The target is a site-specific integrase from Gammaproteobacteria: MAKFASAARQATGVIKTLQGDILRSVGTVRNYEQGLTRVAEWMKDNRINHGDLRTLTPAKAITYLEQRGEQVGQKTLDMERQAIQAMMIHVTQTLPAG

The starting binder is an antibody Fv: VH: EVQLVQSGAEVKKPGSSVKVSCKASGGIFSRLTLSWVRQAPGQGLEWMGGIYLKFGYINYAQKFQGRVTITADESTSTAYMELSSLRSEDTAVYYCARLELTRGSGPLYFSSWGQGTLVTVSS VL: NFMLTQPHSVSESPGKTVTISCTRSSGSIGDNYVYWYQQRPGSAPTTVIYRNDQRLSGVPDRFSGSIDSSSNSASLTISGLKTEDEADYYCQSEDDSTDRYVFGGGTKLTVL

The predicted pose of the binder on its target:
């Protein structure tokens, strides 16, 4: 029912904050953006905080990765985990940097 | 199927602490997500906190932050909940429960419950 | 932060239909999935409905769940009531802003 910003637009916003200092390669930027888009889509589909990517909590990140681990290979799962951690450490600061 | 067996009933004095155990069987302990939920006499269910064993992450309900400690011992496949500074209003049945993905993709739901542990706090 | 409010008790005769409501105090009932649990006397709760309206395996067809946006509530409907349905019923939803599980106050169903 509720309308909200697109998953891709939200992921792009996060990635723009990470570029330069945290993410330096075009390939990594692109992969992280795609991974964060999937997280936001998952949040919307499962009615988690209206699909607002920046509200992702550690508990929800763990839940996402658990279900993804049943659907994708380890390389993809590791990339999505790394993208989530980068966002949570450096953008939303919901995980400590250390 | 995961089965959860809890420690026996306890009677405690105000100001003391209680530690309730929850032994899991029928699954891989290190991969479980377990929660503690209490039920005061004649009252509803109240979530206290949980532990994501695979990731070592613990999440506490704000109401209990600072008074509740959740731990686990993989060697005995047992989780623990300790509630400190007990008051009479902490008298309740304390349940451990497994949280499981809804159909492998959705939010977590309470799929299995222990038998409950009555904790009575009286002076 | 929101609360889920249920009637304290409901009663009905065998063979009839009962509806147990679960009203959300703030935000929309549709913002988060609703789950329903049955708790028989002396026993731990068990799941009957997940994700608003899905029956768990082994739950009879006479149990159904629904959402009503206009009243901001969820409902558990039990048709063809049987004496074994006598239990306490709890709705539950998740408060994603505080990452906690919110239970309704519970409804005692008596089958006369």
């Amino acid at each position: 029912m509720a309308k909200f910003a697109s998953a891709a637009r939200q992921a792009t916003g996060v990635i723009k904050t990470l570029q330069g200092d945290i993410l330096r390669s075009v390939g990594t930027v692109r992969n992280y953006e795609q991974g964060l888009t999937r997280v936001a889509e998952w949040m919307k589909d499962n009615r988690i905080n209206h699909g607002d990517l920046r509200t992702l909590t550690p508990a929800k990140a763990i839940t996402y990765l658990e279900q993804r681990g049943e659907q994708v290979g380890q390389k993809t799962l590791d990339m999505e985990r790394q993208a989530i951690q980068a966002m949570m450490i450096h953008v939303t600061q919901t995980l400590p940097a250390g | 199927e995961v089965q959860l067996v809890q420690s026996g009933a306890e009677v405690k004095k105000p100001g003391s602490s209680v530690k309730v155990s929850c032994k899991a069987s029928g699954g891989i302990f290190s991969r479980l997500t377990l929660s503690w939920v209490r039920q005061a006499p004649g009252q509803g269910l109240e979530w206290m906190g949980g532990i994501y064993l695979k990731f070592g992450y613990i999440n506490y309900a704000q109401k209990f932050q600072g008074r509740v400690t959740i731990t686990a011992d993989e060697s005995t496949s047992t989780a623990y909940m300790e509630l400190s500074s007990l008051r009479s209003e902490d008298t309740a049945v304390y349940y451990c429960a497994r949280l499981e993905l809804t159909r492998g993709s959705g939010p977590l739901y309470f799929s299995s419950w222990g038998q409950g542990t009555l904790v009575t706090v009286s002076s | 932060n929101f609360m889920l409010t249920q009637p304290h008790s409901v009663s009905e005769s065998p063979g009839k239909t009962v509806t147990i409501s679960c009203t959300r105090s703030s935000g929309s009932i549709g913002d988060n999935y609703v789950y329903w649990y049955q708790q028989r006397p002396g026993s731990a709760p068990t799941t009957v409905i997940y994700r608003n309206d899905q029956r768990l395996s082994g739950v009879p067809d006479r149990f159904s769940g629904s959402i009503d946006s206009s009243s901001n509530s969820a409902s558990l409907t039990i048709s063809g009531l049987k004496t074994e349905d006598e239990a306490d019923y709890y709705c539950q939803s998740e408060d994603d802003s505080t990452d906690r599980y919110v239970f309704g106050g519970g409804t005692k169903l008596t089958v006369l």

The site spans two helical stretches of the target and the loop between them. It offers a nonpolar patch at Pro58, Ala59 and Ile62, positive charges at Arg47 and Lys60, and polar groups such as Asn46 and Glu66. Binder residues are marked HC (heavy chain) or LC (light chain), unmarked residues are the target's, and numbering is sequential along each chain. All structures and binding effects here are computed, not measured.

## Variant 1

LC Gly30 hydrogen-bonds to Arg47 through its backbone, LC Asn32 grazes Arg47, and LC Asp99 bonds to Thr57, touches Ala59 and pairs with Lys60. What follows from LC Gly30 to Asp, LC Asn32 to Ser and LC Asp99 to Lys?

Predicted affinity falls sharply, and no reliable pose emerges. Lysine facing Lys60 probably turns attraction into repulsion, though the other substitutions may contribute.

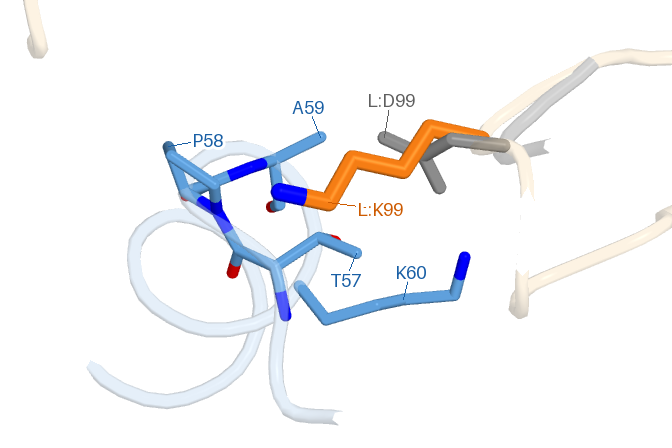
LC Asp99 (gray) to Lys (orange), overlaid on the earlier pose, with target Thr57, Ala59 and Lys60 in blue. These views use one predicted model apiece and draw its polar contacts as dashes; the text goes by what most predictions agree on, which may be fewer bonds.

## Variant 2

LC Asp96 lies against Ile48, bonds to the Asn49 backbone and forms a salt bridge with Lys60. How does LC Asp96 to Arg fare with LC Gly30 to Gln, beside Arg47?

The variant underperforms the start in silico. Its placement is uncertain, but arginine plausibly suits this already positive surface poorly.

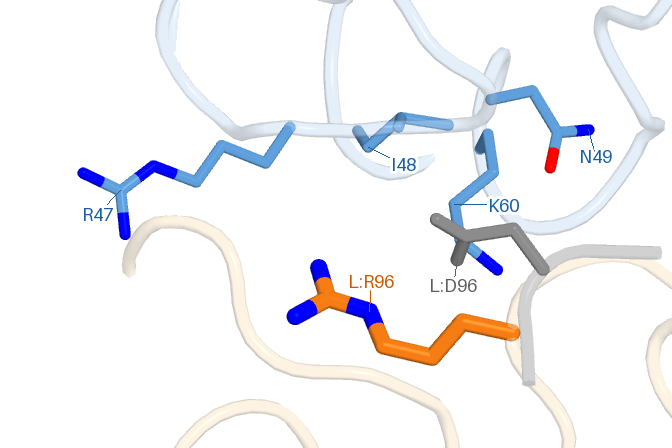
LC Asp96 to Arg, with target Arg47, Ile48, Asn49 and Lys60.

## Variant 3

HC Phe55 contacts Ile62, HC Pro107 rests against Asn46, and LC Arg51 skims Asp45 and Asn46. What do HC Phe55 to Leu, HC Pro107 to Ala and LC Arg51 to Phe do?

The modelled interaction gets weaker, with no dependable structure to inspect. Less nonpolar surface against Ile62, or a looser loop without proline, could be responsible.

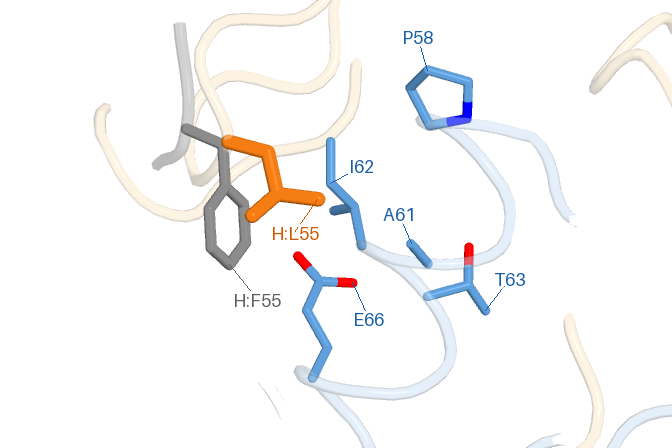
HC Phe55 to Leu, overlaid on the earlier pose near target Ile62 and Glu66.

## Variant 4

HC Tyr57 covers Pro58, Ala59 and Ile62. What is the effect of HC Tyr57 to Thr alone?

This variant is predicted to bind far worse and has no trustworthy pose. Threonine keeps a hydroxyl but is probably too short to cover the nonpolar patch as the ring does.

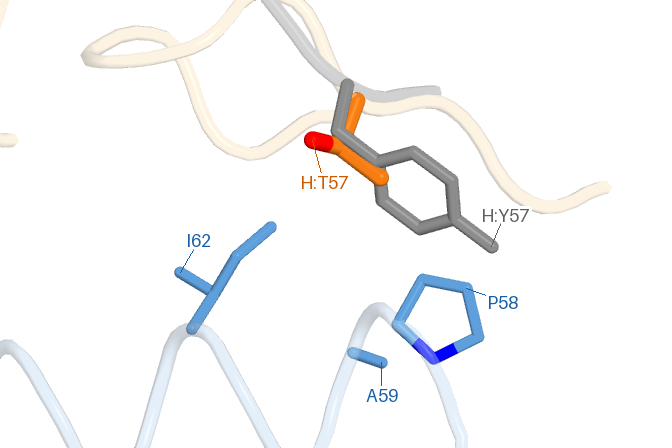
HC Tyr57 to Thr, overlaid on the earlier pose near target Pro58, Ala59 and Ile62.

## Variant 5

HC Tyr52 touches Ala59 and Ile62, and LC Asp31 bonds to His50. LC Tyr33 lies along Asn46 and Arg47, bonding to the Asp45 backbone. What about HC Tyr52 to Phe, LC Asp31 to Glu and LC Tyr33 to Pro?

Predicted affinity falls steeply, leaving the new contacts unresolved. Proline is a reasonable suspect, since it removes an aromatic face and constrains the backbone.

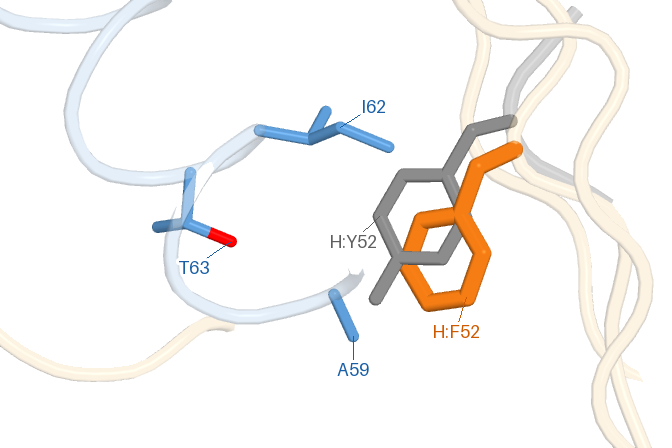
HC Tyr52 to Phe, overlaid on the earlier pose near target Ala59, Ile62 and Thr63.

## Variant 6

LC Gly30 and LC Asn32 both border Arg47. How does the design respond to LC Gly30 to Trp and LC Asn32 to Glu?

It is predicted to bind worse, with no clear docking arrangement. Glutamate might attract Arg47, but bulky tryptophan may not fit where glycine brings the backbone close.

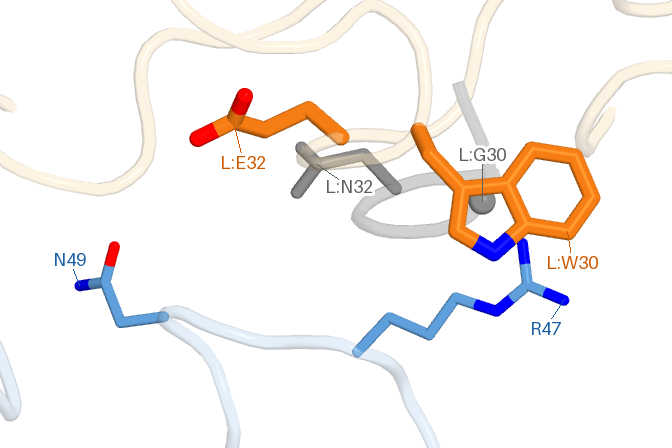
LC Gly30 to Trp and LC Asn32 to Glu, with target Arg47 and Asn49.

## Variant 7

What happens when LC Tyr33 to Asp alone replaces the ring beside Asp45, Asn46 and Arg47 with an acid?

The modelled interaction weakens, so the start remains the running best. No pose is reliable, but the result suggests that covering Asn46 and Arg47 matters more here than offering a countercharge.

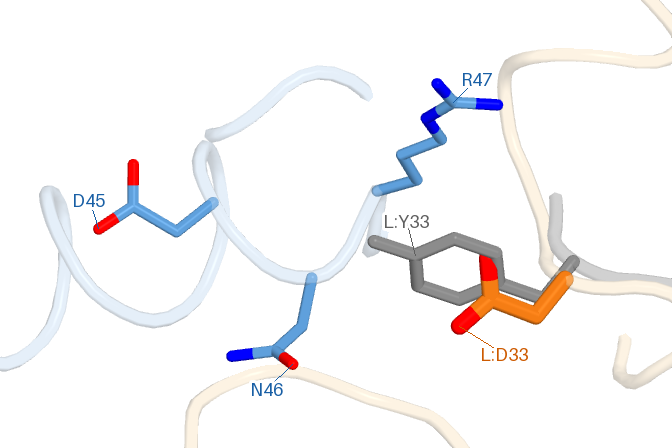
LC Tyr33 to Asp, overlaid on the earlier pose near target Asp45, Asn46 and Arg47.

## Variant 8

LC Asn32 only brushes Arg47, while LC Asp96 engages Ile48, Asn49 and Lys60. What comes of LC Asn32 to Thr with LC Asp96 to Met?

Predicted affinity rises, and this becomes the running best. Threonine stays marginal, while methionine gives up the hydrogen bond and salt bridge but still lies against Ile48 and Lys60. Elsewhere, HC Phe55 reaches Leu65. An uncharged side chain may be cheaper to bury at LC 96, though neither substitution is tested alone.

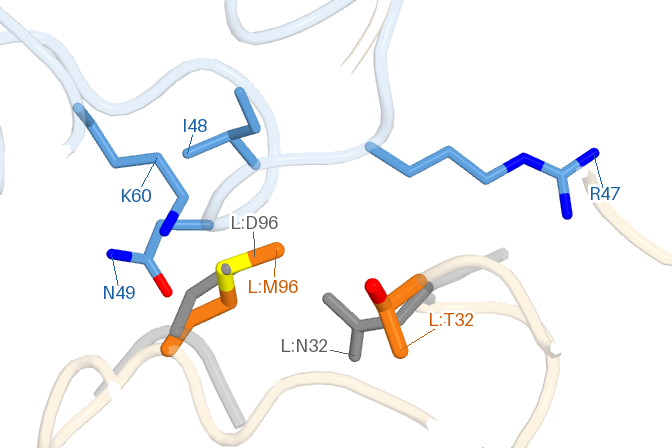
LC Asp96 to Met and LC Asn32 to Thr, with target Arg47, Ile48 and Lys60.

## Variant 9

LC Tyr33 still bonds to the Asp45 backbone, and LC Met96 contacts Ile48 and Lys60. Where do LC Tyr33 to Phe and LC Met96 to Asp lead?

The pair underperforms the running best in silico. Phenylalanine keeps Asn46 and Arg47 but loses the Asp45 bond, and aspartate restores the Lys60 salt bridge. HC Gly106 gains a backbone bond to Asn46, while backbone bonds to Trp42 and Arg47 and the Leu65 contact disappear. The salt bridge apparently cannot offset these losses.

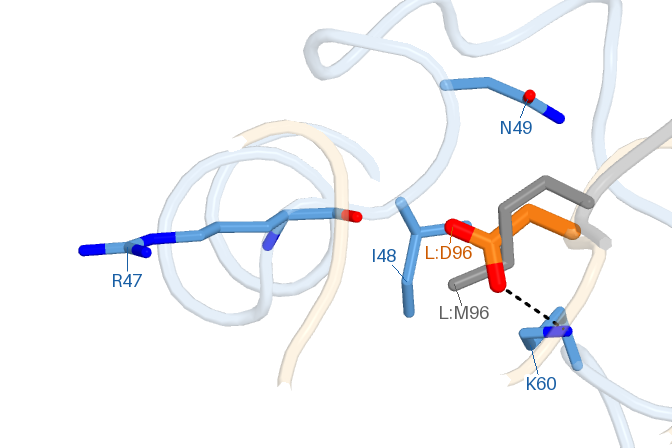
LC Met96 to Asp, with target Ile48, Asn49 and Lys60.

## Variant 10

LC Gly30 bonds to Arg47, and LC Asp99 links Thr57 and Lys60. How do LC Gly30 to Ser and LC Asp99 to Glu compare?

The modelled interaction gets much weaker, and the pose is undetermined. Charge is conserved, so LC 99 may need aspartate's shorter reach, LC 30 may need glycine's flexibility, or both.

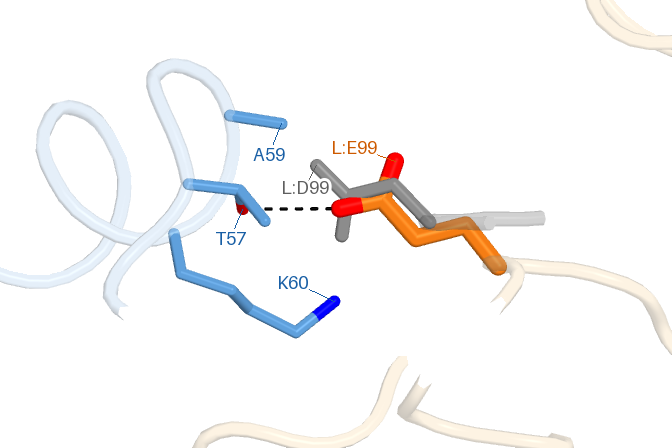
LC Asp99 to Glu, with target Thr57, Ala59 and Lys60.

## Variant 11

In the running best, HC Tyr52 leans on Ile62. What does HC Tyr52 to Phe do by itself?

It outperforms the running best in silico and is carried forward. The ring now meets both Ala59 and Ile62, probably settling more easily against nonpolar surface without its hydroxyl. This points to the LC substitutions as the trouble in variant 5.

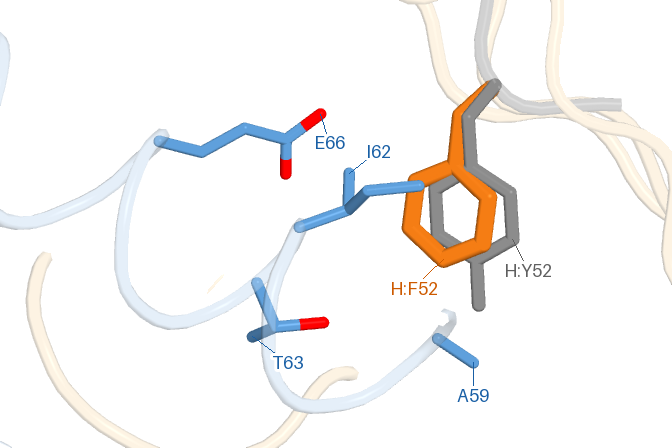
HC Tyr52 to Phe, with target Ala59, Ile62, Thr63 and Glu66.

## Variant 12

LC Tyr33 spans Asp45 to Arg47, LC Asn52 scarcely reaches Arg47, and LC Met96 touches Ile48 and Lys60. What results from LC Tyr33 to Phe, LC Asn52 to Asp and LC Met96 to Asn?

The variant is predicted to bind better, and all three are kept. Phenylalanine again retains Asn46 and Arg47 without the Asp45 bond. LC Asp52 forms a salt bridge with Arg47, and LC Asn96 hydrogen-bonds to Lys60 and the Arg47 backbone. These polar pairings plausibly explain the gain, but their shares cannot be separated.

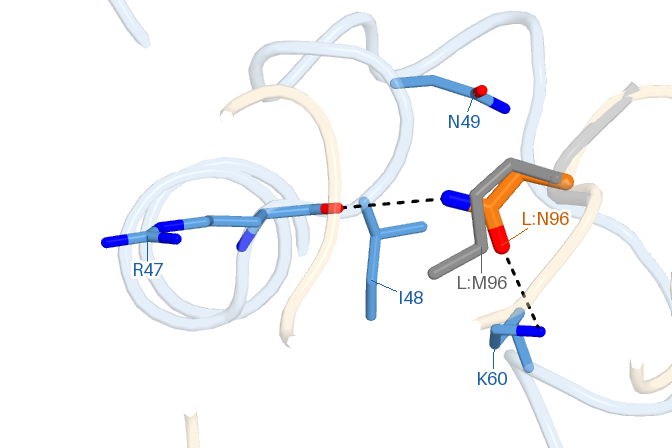
LC Met96 to Asn, with target Arg47, Ile48 and Lys60.

## Variant 13

HC Phe55 now covers Ile62, Leu65 and Glu66. HC Gly106 lightly touches Trp42, Asn46 and Thr63, as LC Thr32 does Arg47. What about HC Phe55 to Met, HC Gly106 to Gln and LC Thr32 to Asp?

Predicted affinity falls. Methionine keeps only Ile62, glutamine finds no lasting partner, and aspartate remains peripheral. HC Lys54 gains a salt bridge to Glu66, but HC Thr33 loses its bond there, as does HC Ser105 at Trp42. Reduced coverage of the helix is a likely contributor.

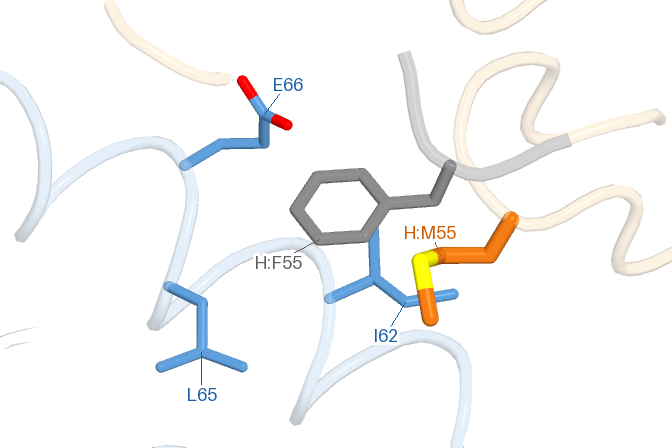
HC Phe55 to Met, with target Ile62, Leu65 and Glu66.

## Variant 14

With HC Phe55 on that same helix and LC Asn96 bridging Arg47 and Lys60, how do HC Phe55 to Ile and LC Asn96 to Glu fare?

They underperform by a wide margin in silico. Isoleucine reaches only Ile62, glutamate trades asparagine's partners for Asn49, and the HC Thr33 bond to Glu66 goes. Weakening both chains' contacts together may explain the size of the drop.

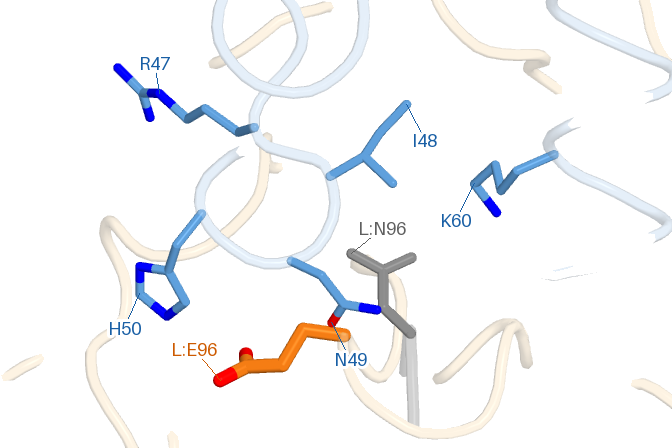
LC Asn96 to Glu, with target Arg47, Asn49 and Lys60.

## Variant 15

HC Phe55 meets Ile62, Leu65 and Glu66, HC Leu108 meets Thr63, and LC Phe33 meets Asn46 and Arg47. What follows from HC Phe55 to Tyr, HC Leu108 to Val and LC Phe33 to Leu?

The design is predicted to bind worse. Tyrosine bonds to Glu66 but leaves Leu65, valine hardly reaches Thr63, and leucine keeps the ring's partners. New contacts form at Glu66, Gln67 and Glu70, while the HC Thr33 and HC Ser105 bonds vanish. The added polar contacts seem not to repay the lost fit.

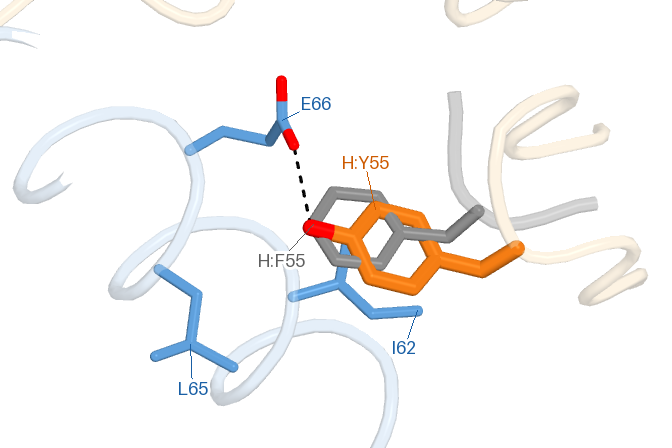
HC Phe55 to Tyr, with target Ile62, Leu65 and Glu66.

## Variant 16

HC Tyr57 sits over Pro58, Ala59 and Ile62, and LC Phe33 over Asn46 and Arg47. What do HC Tyr57 to Leu and LC Phe33 to Glu bring?

The modelled interaction gets far weaker, with no credible pose. Together with variants 4 and 7, this suggests that both surfaces favor a broad ring.

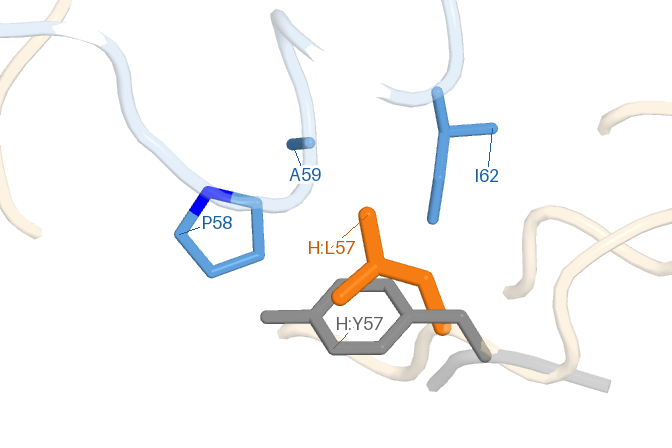
HC Tyr57 to Leu, overlaid on the earlier pose near target Pro58, Ala59 and Ile62.

## Variant 17

HC Pro107 and LC Phe33 both contact Asn46, and LC Asn96 bonds to Arg47 and Lys60. What is the effect of HC Pro107 to Thr, LC Phe33 to Tyr and LC Asn96 to Asp?

Predicted affinity falls. Threonine and tyrosine keep their predecessors' contacts, while aspartate engages Ile48, Asn49 and Lys60 but not the Arg47 backbone. LC Asp31 settles against His50, and HC Ser105 loses Trp42. Burying a charge at LC 96 may again cost more than its salt bridge returns, though the other substitutions could matter.

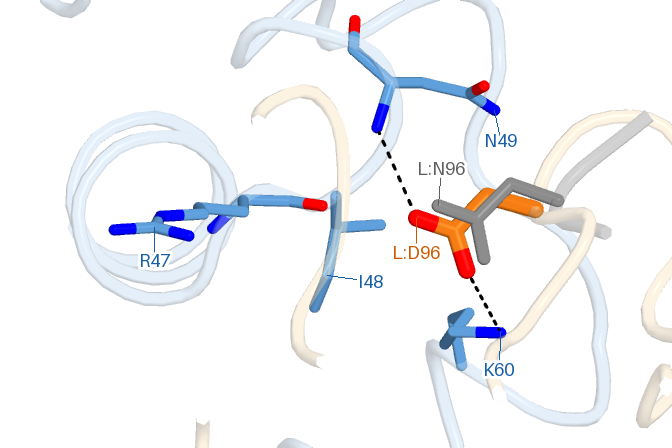
LC Asn96 to Asp, with target Arg47, Ile48, Asn49 and Lys60.

## What the target favors

The overall best is variant 12: VH: EVQLVQSGAEVKKPGSSVKVSCKASGGIFSRLTLSWVRQAPGQGLEWMGGIFLKFGYINYAQKFQGRVTITADESTSTAYMELSSLRSEDTAVYYCARLELTRGSGPLYFSSWGQGTLVTVSS VL: NFMLTQPHSVSESPGKTVTISCTRSSGSIGDTFVYWYQQRPGSAPTTVIYRDDQRLSGVPDRFSGSIDSSSNSASLTISGLKTEDEADYYCQSEDNSTDRYVFGGGTKLTVL

It carries HC Tyr52 to Phe, LC Asn32 to Thr, LC Tyr33 to Phe, LC Asn52 to Asp and LC Asp96 to Asn. It is predicted to bind far better than the start, with moderate confidence in the modelled interface.

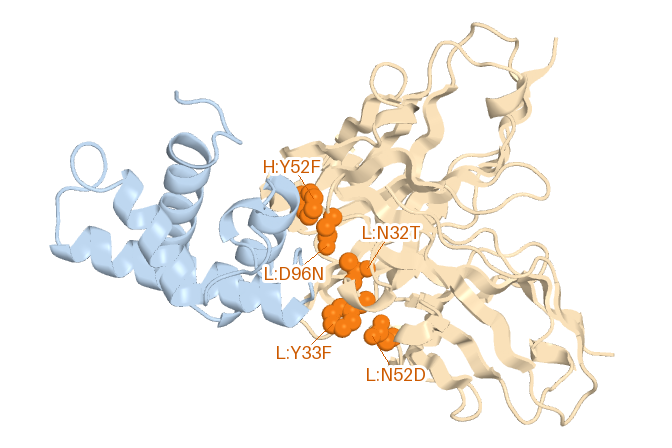
The final complex, with the target pale blue, the binder pale orange and substituted side chains as orange spheres.

The predictions favor aromatic rings around Ile62: phenylalanine at HC 52 and HC 55, and tyrosine at HC 57. Around Arg47 and Lys60, they favor a ring at LC 33, aspartate at LC 52 and LC 99, and neutral, hydrogen-bonding asparagine at LC 96, with the unvaried LC Glu94 also pairing with Lys60. Single substitutions support the preferences at HC 52, HC 57 and LC 33, while the rest are inferred from combinations.

The predictions disfavor shrinking those rings, placing either charge at LC 96, and replacing LC Gly30, LC Asp99 or HC Pro107. An added salt bridge does not appear to compensate when existing packing and hydrogen bonds are lost.